# Designing a helical minibinder for a type VI secretion protein

The starting design was a 72-residue minibinder that lay with its first and third helices against a bacterial type VI secretion protein.

Target sequence: MALNAYLKLNASRQGQILGSVTQKGREGTIAVIAAHHMVVGPRDPASGRPMGKRMHMPFVITKEVDRSSPLLYSVLCNNENLSSVDLQFYTPDRTGVERPHFAVSLTNANISSIDYRMPNSKNPHTARLPAREEIAFTYEKISWTWLEGNISAADDWAMPR

Starting binder: DELMEFLIRKHVELTAIEDPREKIRRYAEFLEEFRRRIEESPLDEEQKRKYRMYLHHYEVVYRKKVERLRRQ

The predicted pose of the binder on its target:
Amino acid sequence: MALNAYLKLNASRQGQILGSVTQKGREGTIAVIAAHHMVVGPRDPASGRPMGKRMHMPFVITKEVDRSSPLLYSVLCNNENLSSVDLQFYTPDRTGVERPHFAVSLTNANISSIDYRMPNSKNPHTARLPAREEIAFTYEKISWTWLEGNISAADDWAMPR
Amino acid sequence: DELMEFLIRKHVELTAIEDPREKIRRYAEFLEEFRRRIEESPLDEEQKRKYRMYLHHYEVVYRKKVERLRRQ
């Protein structure tokens, strides 16, 4: 069973942007219900050998609307830099207790898009679905951490362009 | 998937261009072709939405490159 991830943001002008999570130990974070991200190593189709520089796609999350939503629109509309974007993933342990296990950190990020959708409330198949936002982040540096054993890697791939 | 292969190919081509004016010209051509391929693809609407988000991302990158060239 997949658990939510939890997001912390620091904006260069606004400071920390607070979400609506009230769960003990995660208060003020932003609940994330989906994430997807891809980094590609291009390959020569004939030989399979590496060809060209790695390609970083935007990091995309899905969240339901919460108190952070207007502030995130402000970040986008003002092109405000996010000094850090920190995403903490959780997994149940053997006893069913949720524990942090994987983390992604973006450095010097920006929001490139927010896609707000409220499903058609008159369509019986979607009538109970809450409004949600898909948010795309671009970044200069990304790091990945597997918390058990503190196994990490980073890639500072952007700029100059 | 054909759109991702197209993106990867264009990434390799565009990053190899040294002349900034040529890069900007080729980038504009890439954006037009990408838009066309997204709309003509047999992908469902959810996948097309994903690629439209990527298209928007690359449009932002393009505008920044144009701005940088103007300042020189």
């Amino acid at each position: 069973m997949a658990l939510n991830a939890y997001l912390k943001l620091n904006a260069s002008r606004q400071g920390q942007i607070l979400g609506s999570v009230t769960q003990k130990g995660r208060e003020g974070t932003i609940a994330v219900i989906a994430a997807h991200h891809m980094v590609v190593g291009p390959r020569d189709p004939a030989s399979g050998r590496p060809m060209g520089k790695r390609m970083h796609m935007p990091f995309v999350i899905t969240k339901e609307v919460d108190r952070s939503s207007p502030l995130l629109y402000s970040v986008l509309c003002n092109n405000e830099n996010l000094s850090s974007v920190d995403l903490q993933f959780y997994t149940p342990d053997r006893t069913g207790v949720e524990r942090p296990h994987f983390a992604v950190s973006l450095t010097n990020a920006n929001i490139s898009s927010i896609d707000y959708r409220m499903p058609n409330s008159k369509n019986p198949h979607t009538a109970r679905l809450p409004a949600r936002e898909e948010i795309a982040f671009t970044y200069e540096k990304i790091s990945w951490t597997w918390l058990e054993g503190n196994i990490s890697a980073a890639d500072d791939w952007a700029m100059p362009r | 998937d054909e759109l991702m292969e197209f993106l990867i190919r264009k990434h390799v081509e565009l990053t190899a261009i040294e002349d900034p004016r040529e890069k900007i010209r080729r980038y504009a051509e890439f954006l037009e072709e990408f838009r066309r391929r997204i709309e003509e693809s047999p992908l469902d609407e959810e996948q097309k939405r994903k690629y439209r988000m990527y298209l928007h991302h690359y449009e932002v990158v393009y505008r920044k490159k144009v701005e940088r060239l103007r300042r020189q």

From helix 1, M4, I8, H11 and V12 met a largely nonpolar stretch of the target that included M38, V40, P42, M51 and M55. From helix 3, M53, Y54, H57 and Y58 gathered around the target's M57 and P58 and the neighbouring strands.

All structures and outcomes here were computed, and none was tested by experiment. Each variant was built on the reference, meaning the best design so far, and compared with it.

## The middle and end of helix 3

Y58F removed the hydroxyl from a binder ring that rested against the target's M57. The variant ranked higher and became the reference. Phenylalanine kept that contact, while the binder's H11 gained a hydrogen bond to the backbone of target R54, and binder V60 settled against target S112 and T138. A purely nonpolar ring may suit the methionine better.

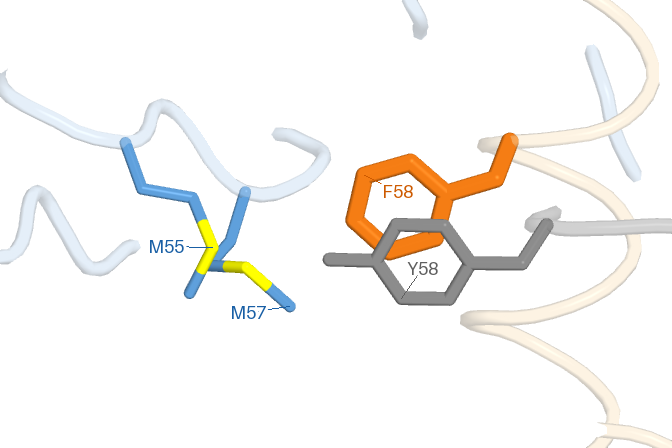
Y58F beside target M55 and M57, with the old side chain in gray, the new one in orange and target residues in blue. In every panel, a dashed line is a polar contact in that particular model; a bond that most other predictions lack is treated as absent in the text.

In this reference, the binder's R68 formed a salt bridge with target E140. R68H scored below it. Histidine, shorter and mostly neutral, found no lasting partner, and the bridge from binder K64 to E140 also disappeared, suggesting that the two basic residues worked together.

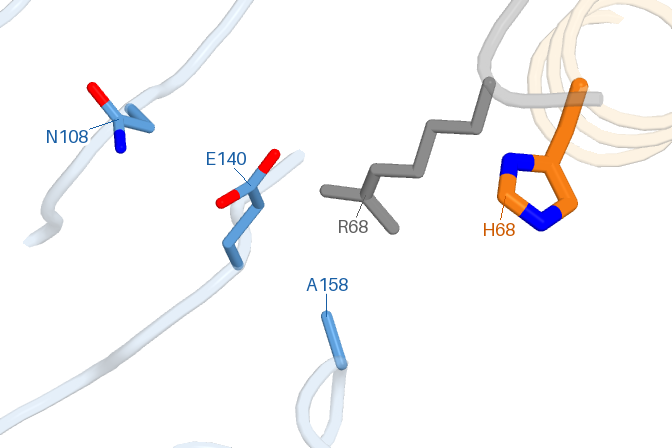
R68H near target N108, E140 and A158.

H57M replaced the binder histidine lying against target P58 and T138, and the result was a large predicted loss. Methionine kept both contacts and reached target W157, but the binder's H11, M53 and V60 each lost an interaction. A flexible chain may have seated the helix less well than a flat, polar ring.

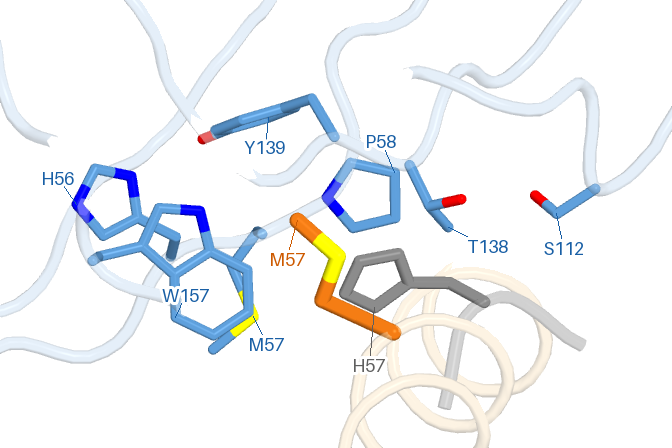
H57M among target P58, T138 and W157.

The binder's K64 hydrogen-bonded to target N110 and the backbone of N108, besides pairing with E140. Reversing its charge with K64E was expected to reduce affinity sharply. Glutamate held none of these partners, and binder V60 came away from the target. The acid could not donate the same hydrogen bonds and was probably repelled by E140.

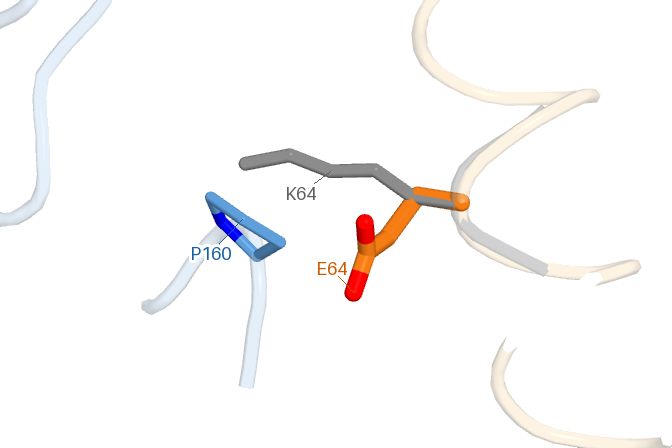
K64E near target P160, with the old binder laid onto the new pose.

## Helix 1 and the target's long loop

I8V shortened a binder side chain that touched target V40 and P42. It ranked lower. Valine reached P42 but not V40, so the missing carbon probably mattered for covering this nonpolar patch. A new salt bridge from binder R49 to target E134 came with the loss of the K64 bridge to target E140.

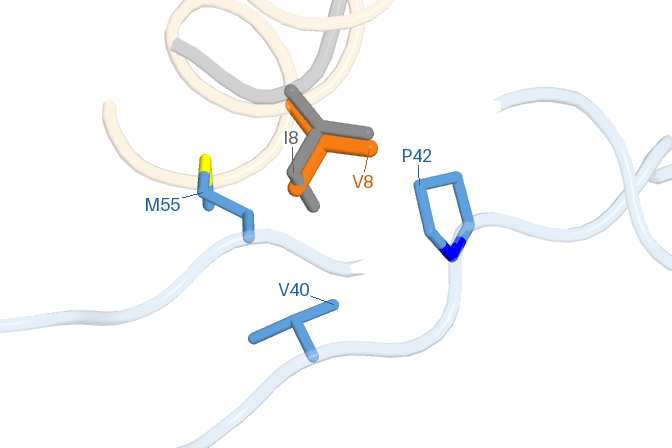
I8V beside target V40, P42 and M55.

The binder's T15 only grazed target K53, yet T15A scored far below the reference. Alanine made no persistent contact, and the binder's H11, V60 and K64 all lost interactions. The small local change does not readily explain so large an effect.

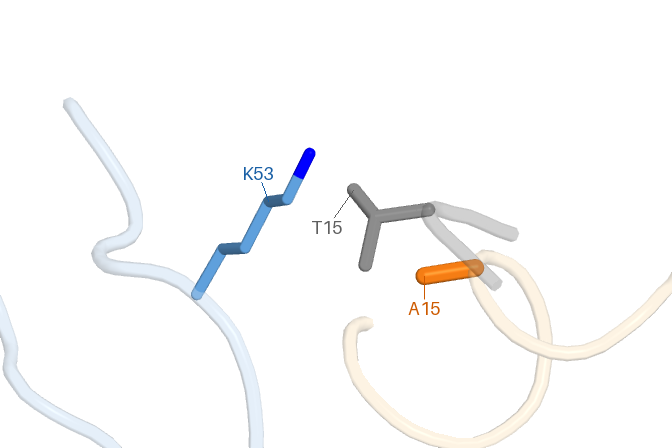
T15A next to target K53.

L7Y put a large polar ring in place of a binder leucine that brushed target M55 and M57. It was predicted to bind much worse, and the binder could no longer be placed reliably. The ring may have been too bulky for the space.

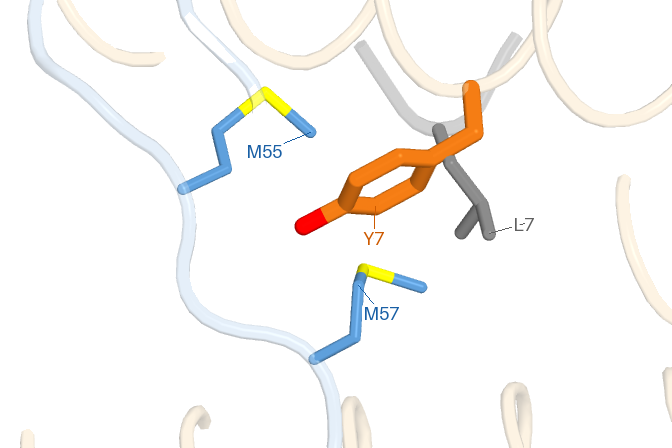
L7Y near target M55 and M57.

The binder's H11 hydrogen-bonded to the backbone of target K53 and R54 and leaned against R54 and M55. H11M brought a large predicted loss, with no dependable binding arrangement. Methionine has no comparable hydrogen-bonding group, so the loop's backbone presumably lost an anchor.

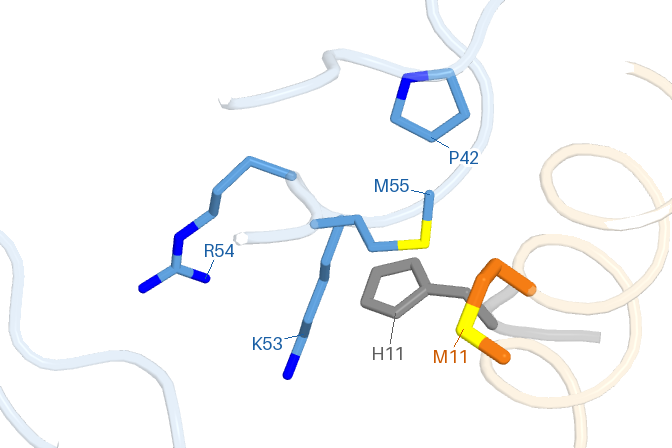
H11M beside target P42, K53, R54 and M55.

## The patch around the target's E140

R68E turned the binder's salt-bridge partner for target E140 into an acid. This variant ranked lower. As with histidine, the new side chain made no stable contact and the binder's K64 bridge was lost too. Both results pointed to a need for a long, positive side chain here.

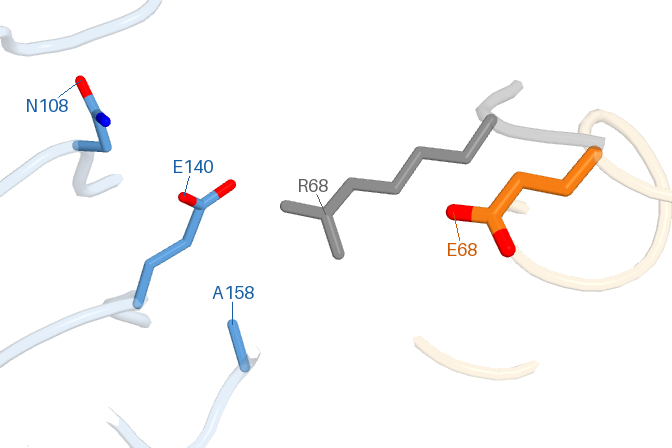
R68E near target N108, E140 and A158.

K64H exchanged the binder lysine that engaged target N108, N110 and E140 for histidine. The predicted loss was clear, though smaller than with glutamate. Histidine engaged none of them, and binder R68 let go of E140. It likely lacked lysine's reach and charge, while avoiding the repulsion of an acid.

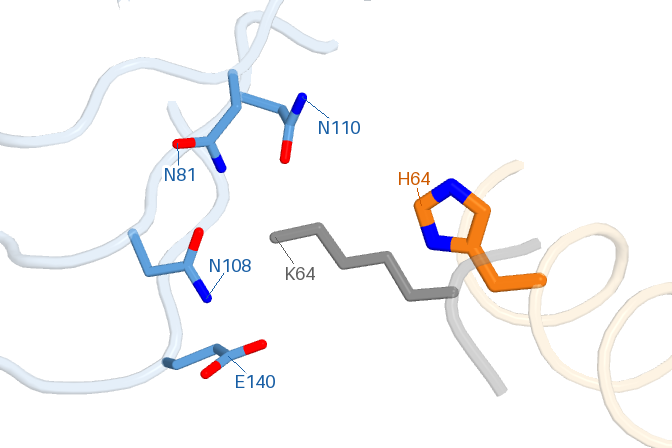
K64H among target N81, N108, N110 and E140.

## Around the target's M55, M57 and P58

H57V placed a small branched side chain where the binder's histidine met target P58 and T138. It scored far below the reference. Valine touched both, but the binder shifted: its V60 left target S112 and T138, and its K64 lost the hydrogen bond to target N110. Nonpolar contact alone seemed insufficient to hold the helix in position.

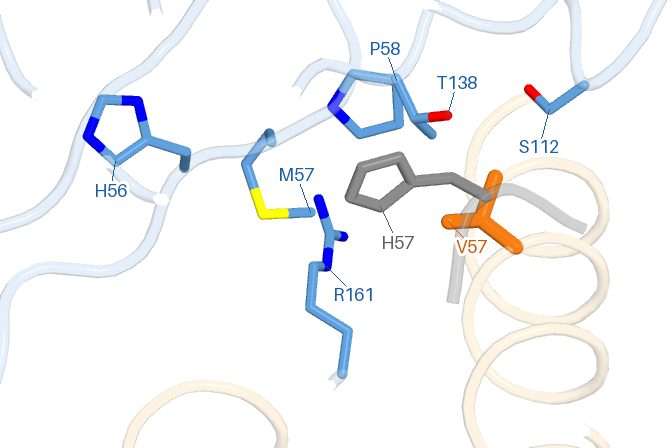
H57V with target P58, S112 and T138.

L7M changed the binder leucine at the fringe of target M55 and M57 to a longer, unbranched residue. A steep drop in affinity was predicted. Methionine made fuller contact with both, but binder H11 lost its bond to the target's R54 backbone, and binder H57 left target T138. Filling this space may have displaced more valuable interactions.

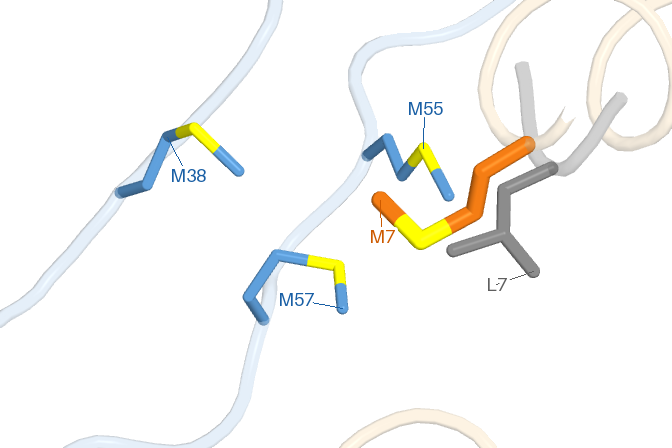
L7M beside target M38, M55 and M57.

With H57N, an amide replaced the binder ring that bridged target P58 and T138. The variant ranked much lower. Asparagine retained only P58, and the binder's V60 and K64 lost contacts as well. Polarity without the ring's size and shape was apparently not enough either.

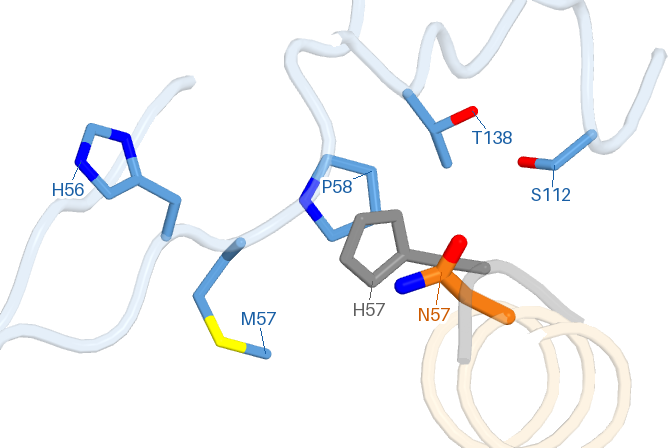
H57N near target P58, S112 and T138.

L7F tried a nonpolar ring where the binder's leucine lightly met target M55 and M57. It was predicted to bind far worse. Phenylalanine pressed against both methionines, while the binder's H11, V60 and K64 each gave up an interaction. Tyrosine's hydroxyl therefore could not be the whole problem, and leucine's compact, branched shape seemed the best fit of those tried.

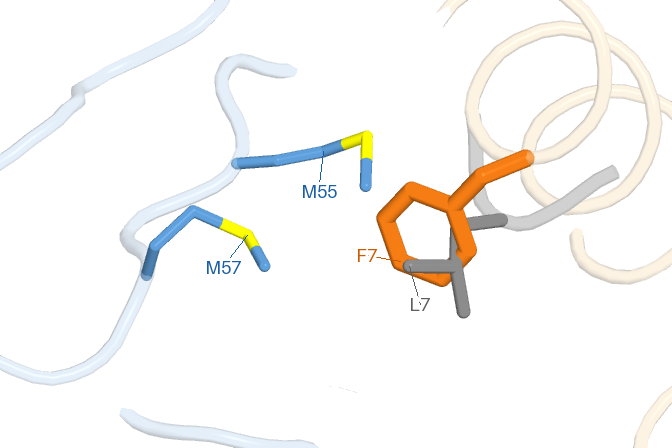
L7F against target M55 and M57.

H57T substituted a small hydroxyl-bearing residue for the binder histidine over target P58 and T138. It scored below the reference, though less severely than the other replacements there. Threonine kept P58 and traded T138 for a hydrogen bond to target S112. That bond may have partly compensated, but the binder's M53 and V60 still lost packing.

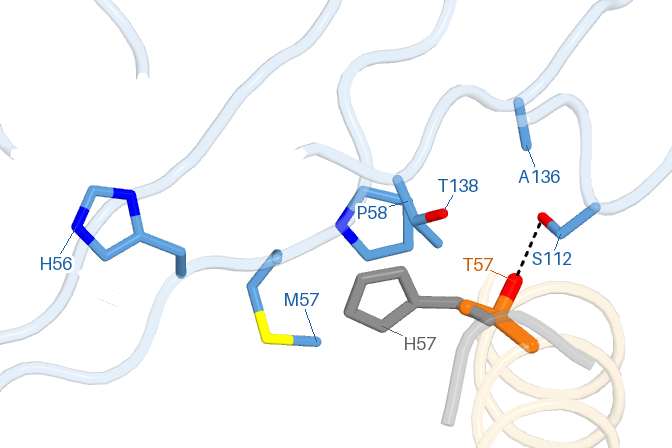
H57T among target P58, S112, A136 and T138.

H11R lengthened and charged the binder residue that held the backbone of target K53 and R54. The predicted loss was large, and no trustworthy pose emerged. Arginine can donate hydrogen bonds, so this result, together with methionine's, suggested that histidine's compact geometry mattered too.

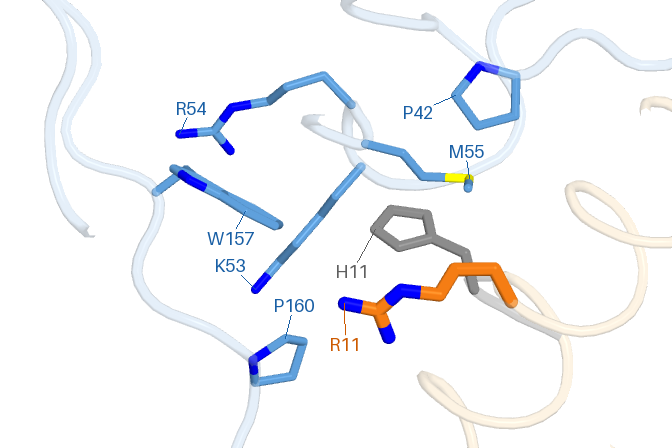
H11R near target K53, R54 and M55.

Y54Q removed a binder aromatic ring lying against target M57 and P58. It was expected to weaken binding considerably. Glutamine still touched both, but the neighbouring binder M53 lost target P58. A narrow polar chain probably covered this nonpolar surface less well than a broad ring.

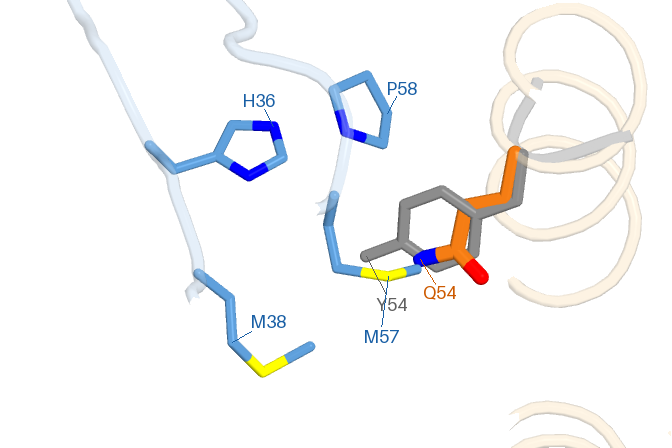
Y54Q beside target H36, M38, M57 and P58.

## The far end of helix 3

The binder's R63 hydrogen-bonded to target N79, and R63D ranked lower. Aspartate made no steady contact, and both binder K64 and R68 lost their bridges to target E140. Besides being too short, the acid may have disturbed the positive cluster at this end of the helix.

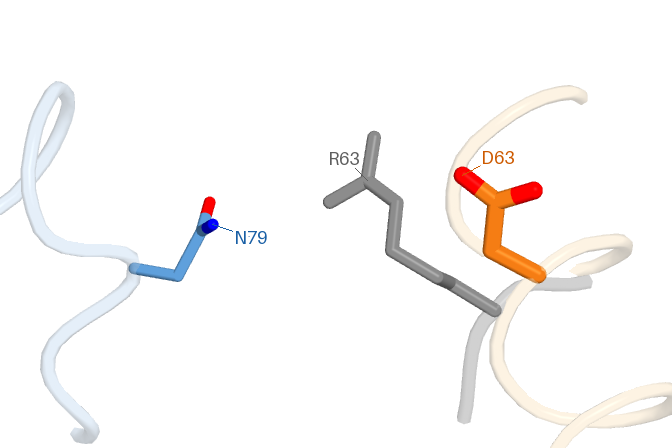
R63D near target N79.

K65Y replaced a binder lysine that had no regular partner on the target. The variant scored far above the reference and took its place. Tyrosine lay against M159 in the target's C-terminal tail, probably adding nonpolar contact without sacrificing an anchor. Binder V12, F58 and V60 also gained contacts with target G52, M55 and N110, respectively, although binder M53 lost target P58.

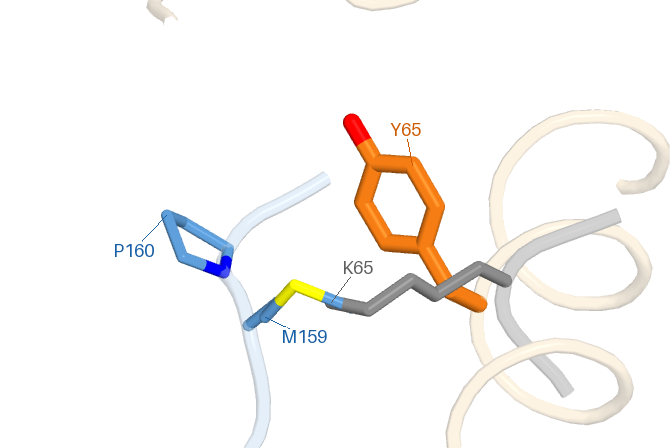
K65Y beside target M159 and P160.

## What the target wants from a binder

The best design was Y58F/K65Y, which ranked far above the start and had a confidently predicted interface.

Final binder: DELMEFLIRKHVELTAIEDPREKIRRYAEFLEEFRRRIEESPLDEEQKRKYRMYLHHFEVVYRKYVERLRRQ

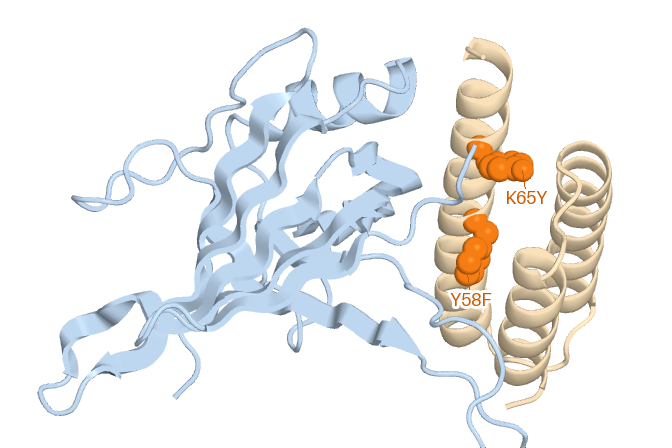
The final complex, with the target in pale blue, the binder in pale orange and the side chains changed from the start as orange spheres.

On binder helix 1, the predictions favored histidine at 11 to hold the target's K53 and R54 backbone, isoleucine at 8 to span target V40 and P42, and leucine at 7. They also preferred threonine to alanine at 15, for unclear reasons.

On helix 3, they favored aromatic rings at 54 and 58 against target M57, and histidine at 57, which in the final model hydrogen-bonded to target T138 and the H56 backbone. Long, positive side chains suited binder positions 63, 64 and 68, facing target N79, N110 and E140. Tyrosine at 65 joined binder K23 and Y27 around target M159.

The changes to avoid were acids or histidines facing the target's E140, longer or bulkier residues at binder position 7, and the loss of the binder's rings at 11, 54 and 57. Extra local contact did not give a predicted gain when it cost the binder its hold elsewhere.